The target is a bacterial histone acetyltransferase HPA2-like acetyltransferase.

Target sequence: MQVKKFSEAELVALLENPNNPIFVFELEGQVVGHLFCELSTATGDVLEPVKTLFIDDLCVANSARSQKIGEQLYEFALSYAKEQGCHNLTLDVWADNAGAVRFYERQGMKPQKFRMEQIIE

Starting minibinder sequence: QPPRRPLRVPVDNGDGTLSPLDSSLPAGEPRILMLRAVPKEDDEEAKRRGESLFRRLLDFINNQ

Predicted complex (target, then binder):
């Protein structure tokens, strides 16, 4: 069961920003998944801008897992990124979340970088 | 049972348009919907659809 991610006010603020598109998977009139994204363009020290679609959250209801909803949301994100002229599609996944790692690798994603840590005891 | 339908579904952009993936699907079929800010224009049906989708999404988030 997923912890609440957005308050009503936060969701409204996202809707007002065209760089934070939000998509919903509807099945038989019911919301069964969502996809929260961020469009960004790296413009600082680059000669040509690099546009990225970042997946902030891709979520599927447990009751709908057998319907391949996650794969369809991912395929949509890839298609949307292409339509928006993005160079790449990226996301963050916790290293110990093996299920999510396997899911995204099956979709064709590769690690871009690693965030290394040492816990201070 | 395996799903009867292709894994790719049309995208309703929230303004009455569908993504080029498959714009011919009938109403009620599986779809991806883009959530949009409530329009300031006089299109009350689009406004109602957007508000309904917003509430359904908020309910989904709170009840997962």
């Amino acid at each position: 069961m997923q912890v609440k991610k957005f308050s009503e006010a936060e969701l409204v603020a996202l809707l007002e920003n065209p760089n934070n598109p939000i998509f919903v998977f509807e099945l038989e009139g019911q919301v069964v998944g969502h996809l929260f994204c961020e469009l960004s363009t790296a413009t600082g020290d680059v000669l040509e801008p690099v546009k990225t679609l970042f997946i902030d959250d891709l979520c599927v209801a447990n009751s709908a897992r057998s319907q391949k909803i996650g794969e369809q949301l991912y395929e949509f994100a890839l298609s949307y990124a292409k339509e928006q002229g993005c160079h790449n599609l990226t996301l963050d996944v916790w290293a110990d979340n093996a299920g999510a790692v396997r899911f995204y690798e099956r979709q064709g994603m590769k690690p871009q970088k690693f965030r290394m840590e040492q816990i201070i005891e | 049972q395996p799903p009867r339908r292709p894994l790719r579904v049309p995208v309703d952009n929230g303004d009455g348009t569908l993504s080029p993936l498959d714009s011919s699907l009938p109403a009620g079929e599986p779809r991806i919907l883009m959530l949009r800010a409530v329009p300031k224009e006089d299109d009350e049906e689009a406004k109602r659809r957007g508000e309904s989708l917003f509430r359904r999404l908020l309910d989904f988030i709170n009840n997962q």

The structures, and the effect of each sequence change, are computed predictions rather than measurements.

The first trial changes binder Leu53 to Glu and Phe60 to Tyr, both in the helix. Leu53 rests on target Val24, and Phe60 covers target Val31 through His34, Cys59 and Ala61. This binder is a weaker predicted hit than the reference, meaning the best design so far, here the starting sequence. The pose shifts, and Tyr60 hydrogen-bonds to target Gly33 and His34 but leaves Cys59 and Ala61. Glu53 finds no steady partner, so lost nonpolar packing probably outweighs the new bonds.

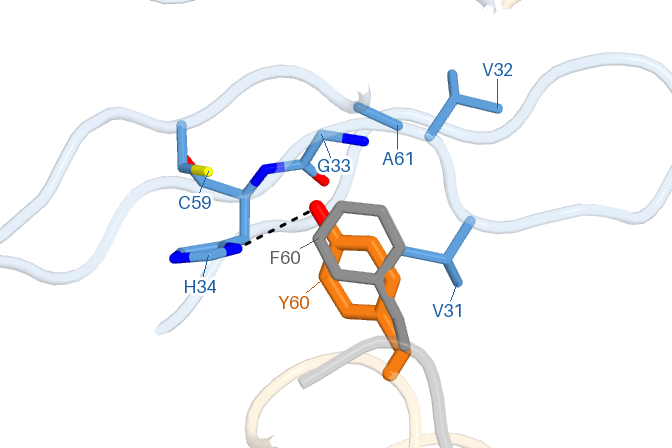
Binder Phe60 to Tyr near target Gly33, His34 and Cys59, with the old side chain gray, the new one orange and target residues blue. Each close-up shows one of several predicted models, with close polar atoms joined by dashes; some don't hold up in repeat predictions, and the text doesn't count them.

Next come binder Leu7 to Val and Ile32 to Ala. Leu7 touches target Gln72, while Ile32, on the third strand, sits among target Phe23, Phe25, Leu73 and Phe76. Put simply, the pair is predicted to make the binder stick far less tightly. No reliable pose emerges, plausibly because alanine cannot fill that hydrophobic cluster.

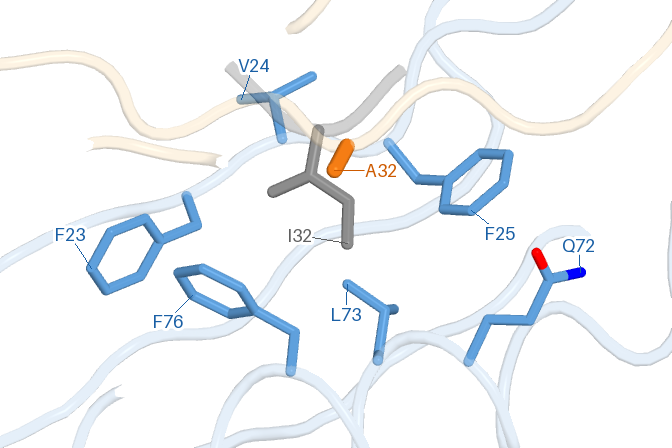
Binder Ile32 to Ala, laid onto the earlier pose, among target Phe23, Phe25, Leu73 and Phe76.

Trial 3 combines binder Leu21 to Ala, at a loop position without steady contact, with Phe60 to Leu on the target patch around His34. The variant is predicted to be affinity-lowering. Leu60 keeps much of the patch but misses target His34 and Cys59, suggesting that the ring's reach matters.

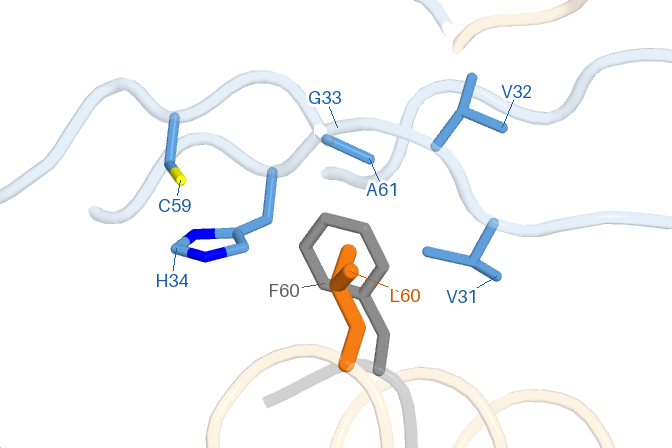
Binder Phe60 to Leu beside target Val31, His34, Cys59 and Ala61.

Trial 4 changes binder Arg8 to Gln, where the first strand grazes target Gln72, and again Ile32 to Ala in the aromatic cluster. The result is a far weaker predicted hit than the reference. Once more the binder cannot be placed reliably, which casts suspicion on the shared Ala32, although it is never tested alone.

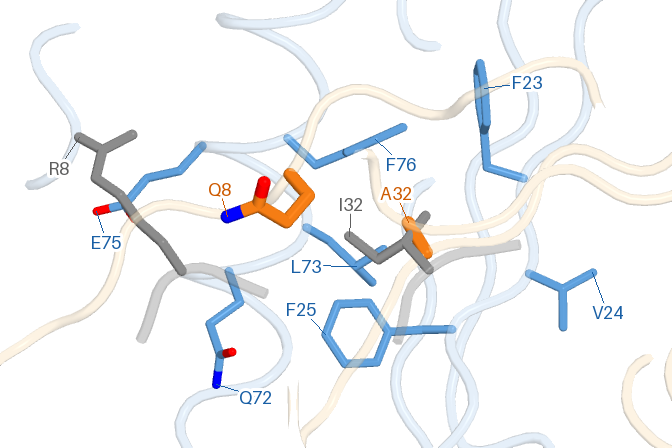
Binder Ile32 to Ala and Arg8 to Gln with target Phe23, Phe25, Gln72 and Phe76.

Trial 5 makes one replacement, binder Asp12 to Tyr, at a first-strand position with no lasting target contact. In short, the binder is expected to stick more tightly, and it becomes the reference. Tyr12 lies against target Phe23, Phe76 and Tyr80, an aromatic surface that presumably suits a ring better than a carboxylate. The binder's N-terminal stretch also picks up target Glu8, Val12 and Leu15.

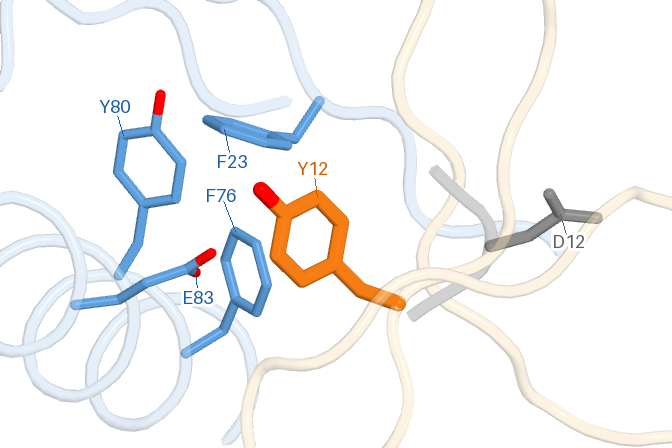
Binder Asp12 to Tyr near target Phe23, Phe76 and Tyr80.

Trial 6 changes binder Leu18 to Phe on the second strand and Glu45 to Asp in the helix. Neither old residue consistently meets the target. The pair is computed to be affinity-enhancing, and both are carried forward. Phe18 settles on target Phe76, while binder Tyr12 gives up target Tyr80. Asp45 stays out of contact, so the added ring is the likelier contributor, though it is not isolated.

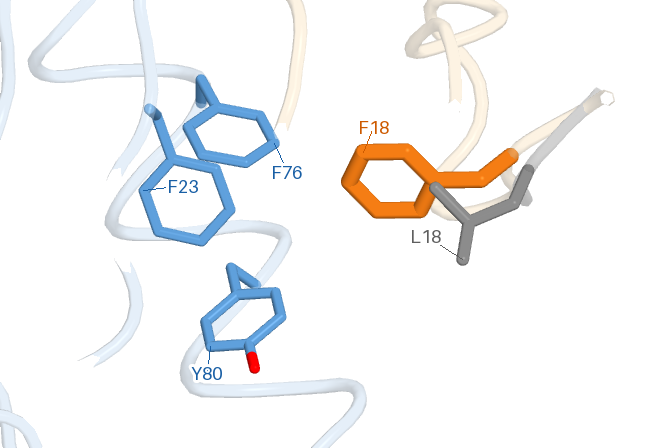
Binder Leu18 to Phe near target Phe23, Phe76 and Tyr80.

Binder Ala27 to Gly and Ile32 to Met follow. Ala27 skims the target's Glu26, Glu28 and Gly29 from a loop, and Ile32 now contacts target Phe25, Leu73 and Phe76. This binder is modelled as a far weaker hit than the reference. Met32 keeps those partners and adds target Phe23, but binder Tyr12 loses target Phe76 and Gly27 makes no steady contact. The contacts hardly explain so large a drop; added flexibility at either position might.

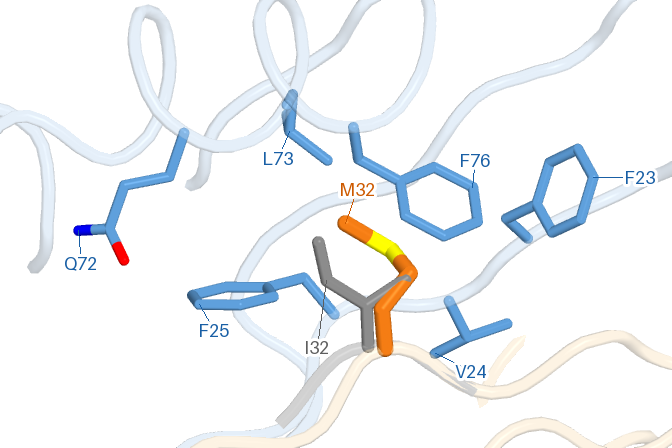
Binder Ile32 to Met among target Phe23, Phe25, Leu73 and Phe76.

Trial 8 changes binder Arg5 to Ala and Leu35 to Gln. Arg5 leans on target Glu16 from a loop, while Leu35, on the third strand, touches target Leu15 and pairs its backbone with target Ile22. Put simply, the prediction is a binder that sticks far less tightly. There is no dependable pose to inspect, but a polar amide against Leu15 is a plausible cost, as is losing the arginine.

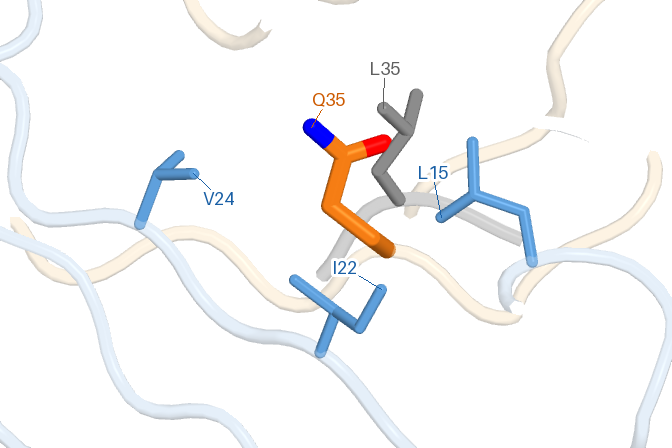
Binder Leu35 to Gln with target Leu15, Ile22 and Val24.

Trial 9 brings binder Pro10 to Tyr and Phe54 to Tyr. Pro10 has no regular partner, whereas Phe54 lies along target helix residues Glu8, Leu11, Val12 and Leu15. The variant is predicted to be affinity-enhancing and becomes the reference. Tyr54 keeps that packing and adds a hydrogen bond to Glu8, and binder Ala37 gains a backbone bond to target Leu15. The hydroxyl may well help, though Tyr10, still out of contact, could act through its strand.

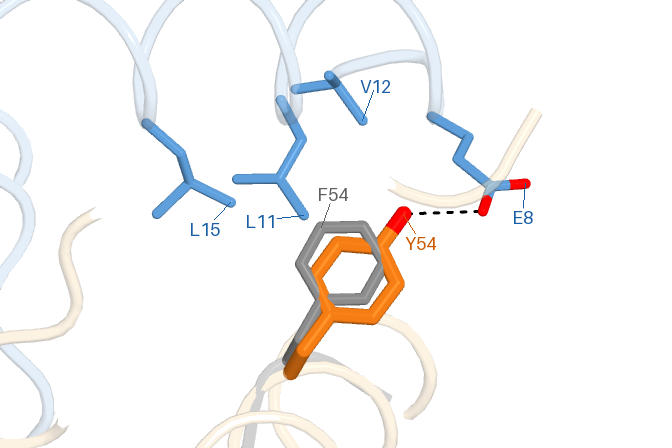
Binder Phe54 to Tyr against target Glu8, Leu11, Val12 and Leu15.

Trial 10 changes binder Ala37 to Phe and Arg56 to Trp. Ala37 tucks against target Leu15 and Glu16, while Arg56 forms a salt bridge with target Glu26 and a hydrogen bond to the Gly29 backbone. This is a far weaker computed hit than the reference. The rings find target Val12 and Val31 respectively, but the arginine's polar links and the backbone bond at position 37 disappear. Bulk is apparently a poor substitute.

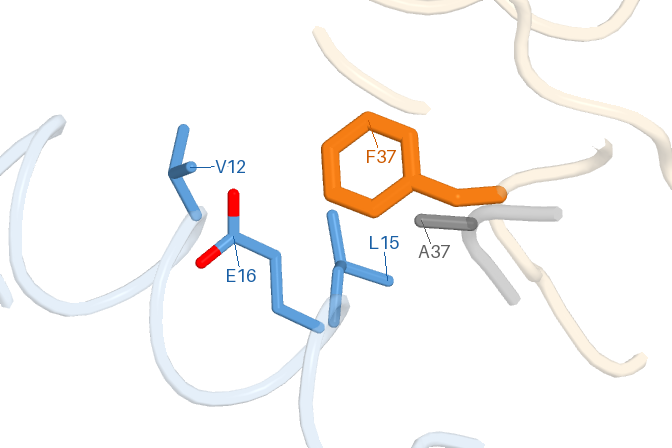
Binder Ala37 to Phe beside target Val12, Leu15 and Glu16.

Binder Arg36 to Leu alters a third-strand residue that only brushes target Leu15 and Pro18. In short, the binder is expected to stick about as before, and the reference stands. Leu36 scarcely reaches Leu15, so this side chain seems peripheral.

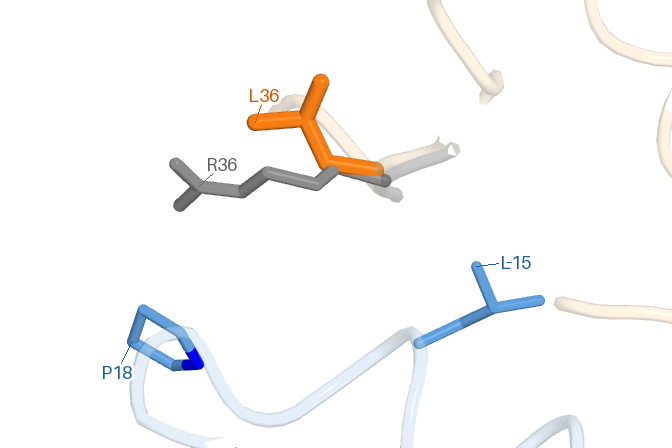
Binder Arg36 to Leu near target Leu15 and Pro18.

Trial 12 returns binder Phe18 to Leu and changes Leu57 to Trp. Phe18 now touches target Phe23, Phe76 and Tyr80, and Leu57, in the helix, meets target Leu11, Val24 and His34. The variant is modelled as affinity-preserving and is not kept. Trp57 spreads onto target Leu15, Ile22, Val31 and Phe36 and hydrogen-bonds to His34, while Leu18 loses Phe76 and binder Tyr54 sheds some packing. Gains and losses may cancel.

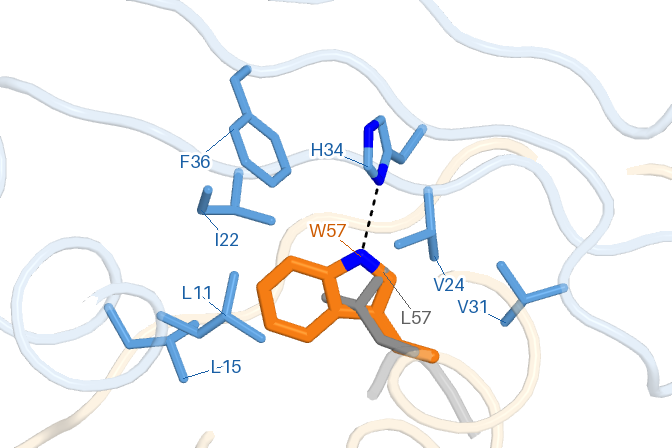
Binder Leu57 to Trp among target Leu11, Val24, His34 and Phe36.

Trial 13 pairs binder Leu35 to Phe, next to target Leu15, with Gln64 to Tyr, where the C-terminus touches target Cys59. This binder is a weaker predicted hit than the reference. Phe35 adds packing against target Ile22, binder Ala37 loses its packing against Leu15, and Tyr64 moves to target Val3 and Ala61. Crowding near Leu15 is possible, but either replacement could be responsible.

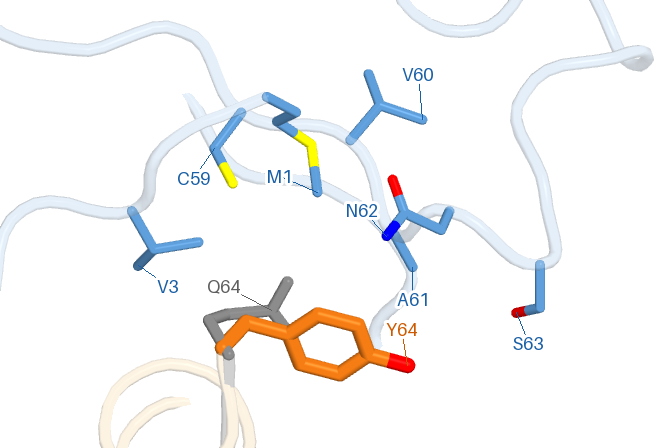
Binder Gln64 to Tyr near target Val3, Cys59 and Ala61.

Next are binder Ala27 to His, in the loop grazing target Glu26 and Glu28, and Leu58 to Trp, where the helix meets target Glu8 and Leu11. Put simply, the modelled binder sticks much as before, so neither is adopted. His27 remains marginal, and Trp58 adds target Ser7 as binder Tyr54 and Leu57 lose some packing, perhaps an even trade.

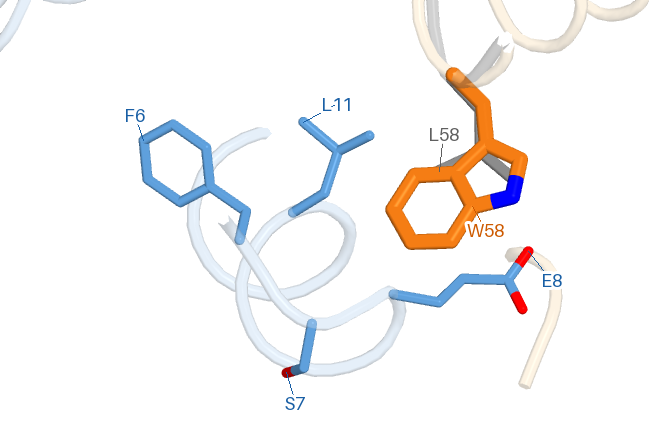
Binder Leu58 to Trp beside target Ser7, Glu8 and Leu11.

Trial 15 changes binder Tyr12 to Asp and Arg31 to Asp. Tyr12 rests on target Phe76, and Arg31 holds target Glu26 through both a backbone hydrogen bond and a salt bridge. The variant is predicted to be strongly affinity-lowering. Asp12 loses contact, undoing an earlier gain, while Asp31 keeps the backbone bond but puts a like charge beside Glu26. Both probably hurt.

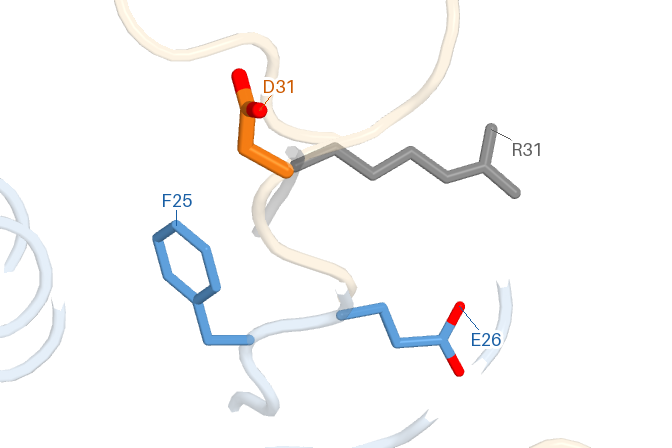
Binder Arg31 to Asp beside target Phe25 and Glu26.

Trial 16 alters the binder's ends with Pro2 to His and Gln64 to Glu. Pro2 lightly brushes target Glu8 and Val12, and Gln64 lies on target Cys59. The computed hit is comparable to the reference, which stays. His2 is just as loosely engaged and Glu64 shifts to target Ala61, consistent with fairly tolerant termini.

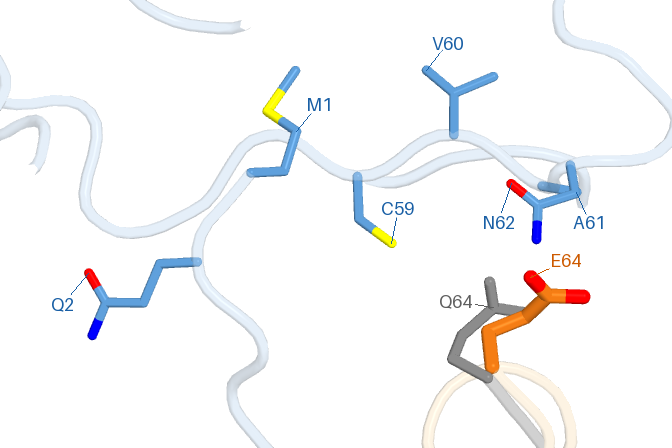
Binder Gln64 to Glu near target Cys59 and Ala61.

Binder Leu58 to Met revisits the helix position against target Glu8 and Leu11. In short, the binder is predicted to stick as before, and the reference is unchanged. Met58 keeps both partners, as seems reasonable for a nonpolar side chain of similar size.

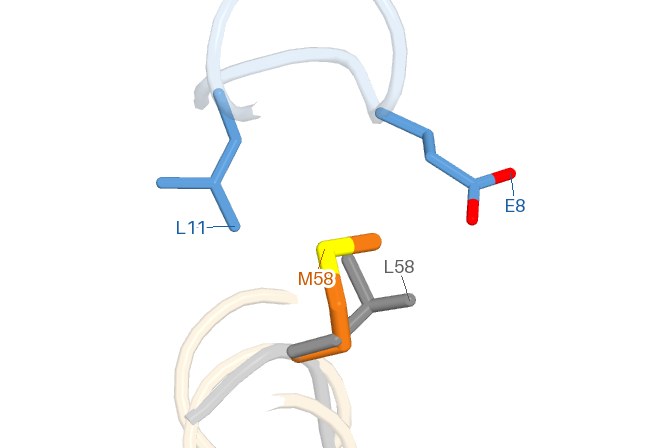
Binder Leu58 to Met beside target Glu8 and Leu11.

Binder Leu58 to Gln puts a polar group at that same contact with target Glu8 and Leu11. The variant is computed to be affinity-preserving and is not carried forward. Gln58 exchanges the packing for a hydrogen bond to Glu8, suggesting an edge position that accepts either chemistry.

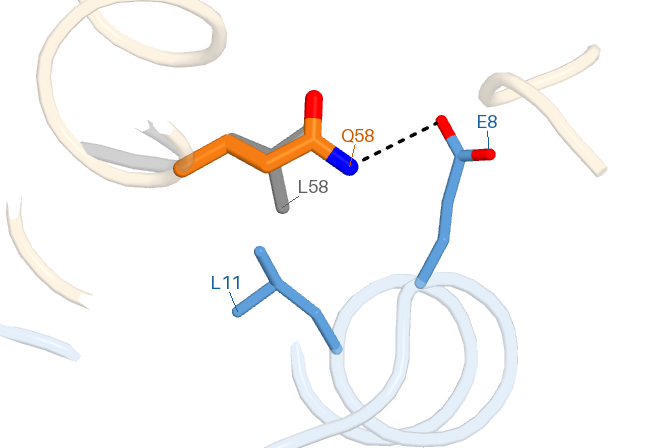
Binder Leu58 to Gln beside target Glu8 and Leu11.

Trial 19 changes binder Gln1 to Met and Gly16 to Ser, both in loops. Gln1 only skims target Glu8 and Val12, as Gly16 does target Glu83. The predicted hit is comparable to the reference, which is retained. Met1 stays peripheral, and Ser16 moves against Glu83 with no evident benefit.

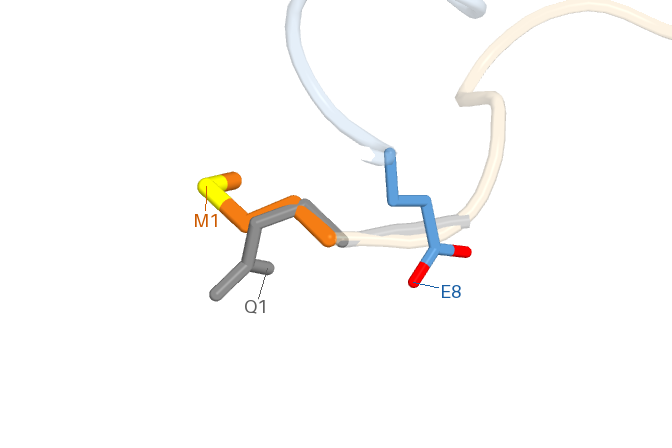
Binder Gln1 to Met near target Glu8.

The best design overall comes from trial 9 and carries Pro10 to Tyr, Asp12 to Tyr, Leu18 to Phe, Glu45 to Asp and Phe54 to Tyr. It is predicted to bind far better than the start, with a confidently modelled interface.

Its sequence: QPPRRPLRVYVYNGDGTFSPLDSSLPAGEPRILMLRAVPKEDDEDAKRRGESLYRRLLDFINNQ

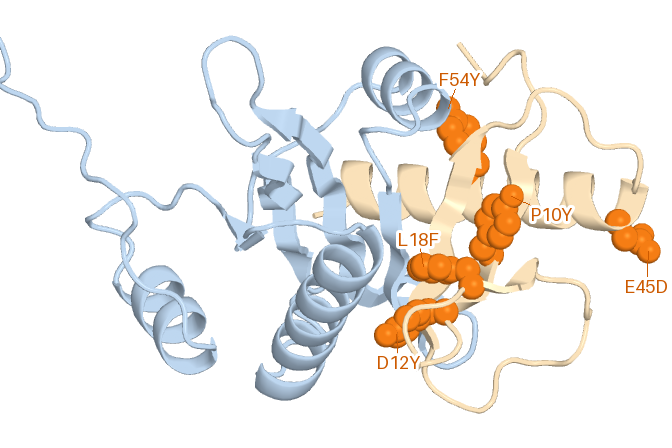
The final complex, with the target pale blue, the binder pale orange and side chains that differ from the start as orange spheres.

Against this target, the predictions favor a binder strand whose backbone at positions 31, 33, 35 and 37 pairs with target Glu26, Val24, Ile22 and Leu15. Binder Ile32 belongs against target Phe25 and Phe76, with aromatic rings at binder positions 12 and 18 extending the cover over Phe23, Phe76 and Tyr80. Near target Leu15 they favor binder Leu35 and a small Ala37, and around target Glu26, arginines at binder positions 31 and 56. On the binder helix, the preferred set is nonpolar residues at 53 and 57 over target Val24, tyrosine at 54 beside target Glu8, and phenylalanine at 60 reaching target His34 and Cys59.

Binder positions 1, 2, 16, 36 and 58 tolerate the replacements tried. With the caution that the evidence comes from paired replacements, the predictions disfavor a smaller or more flexible residue at 32, polar residues at 35 or 53, rings at 35, 37 or 56, acids at 12 or 31, and leucine or tyrosine at 60.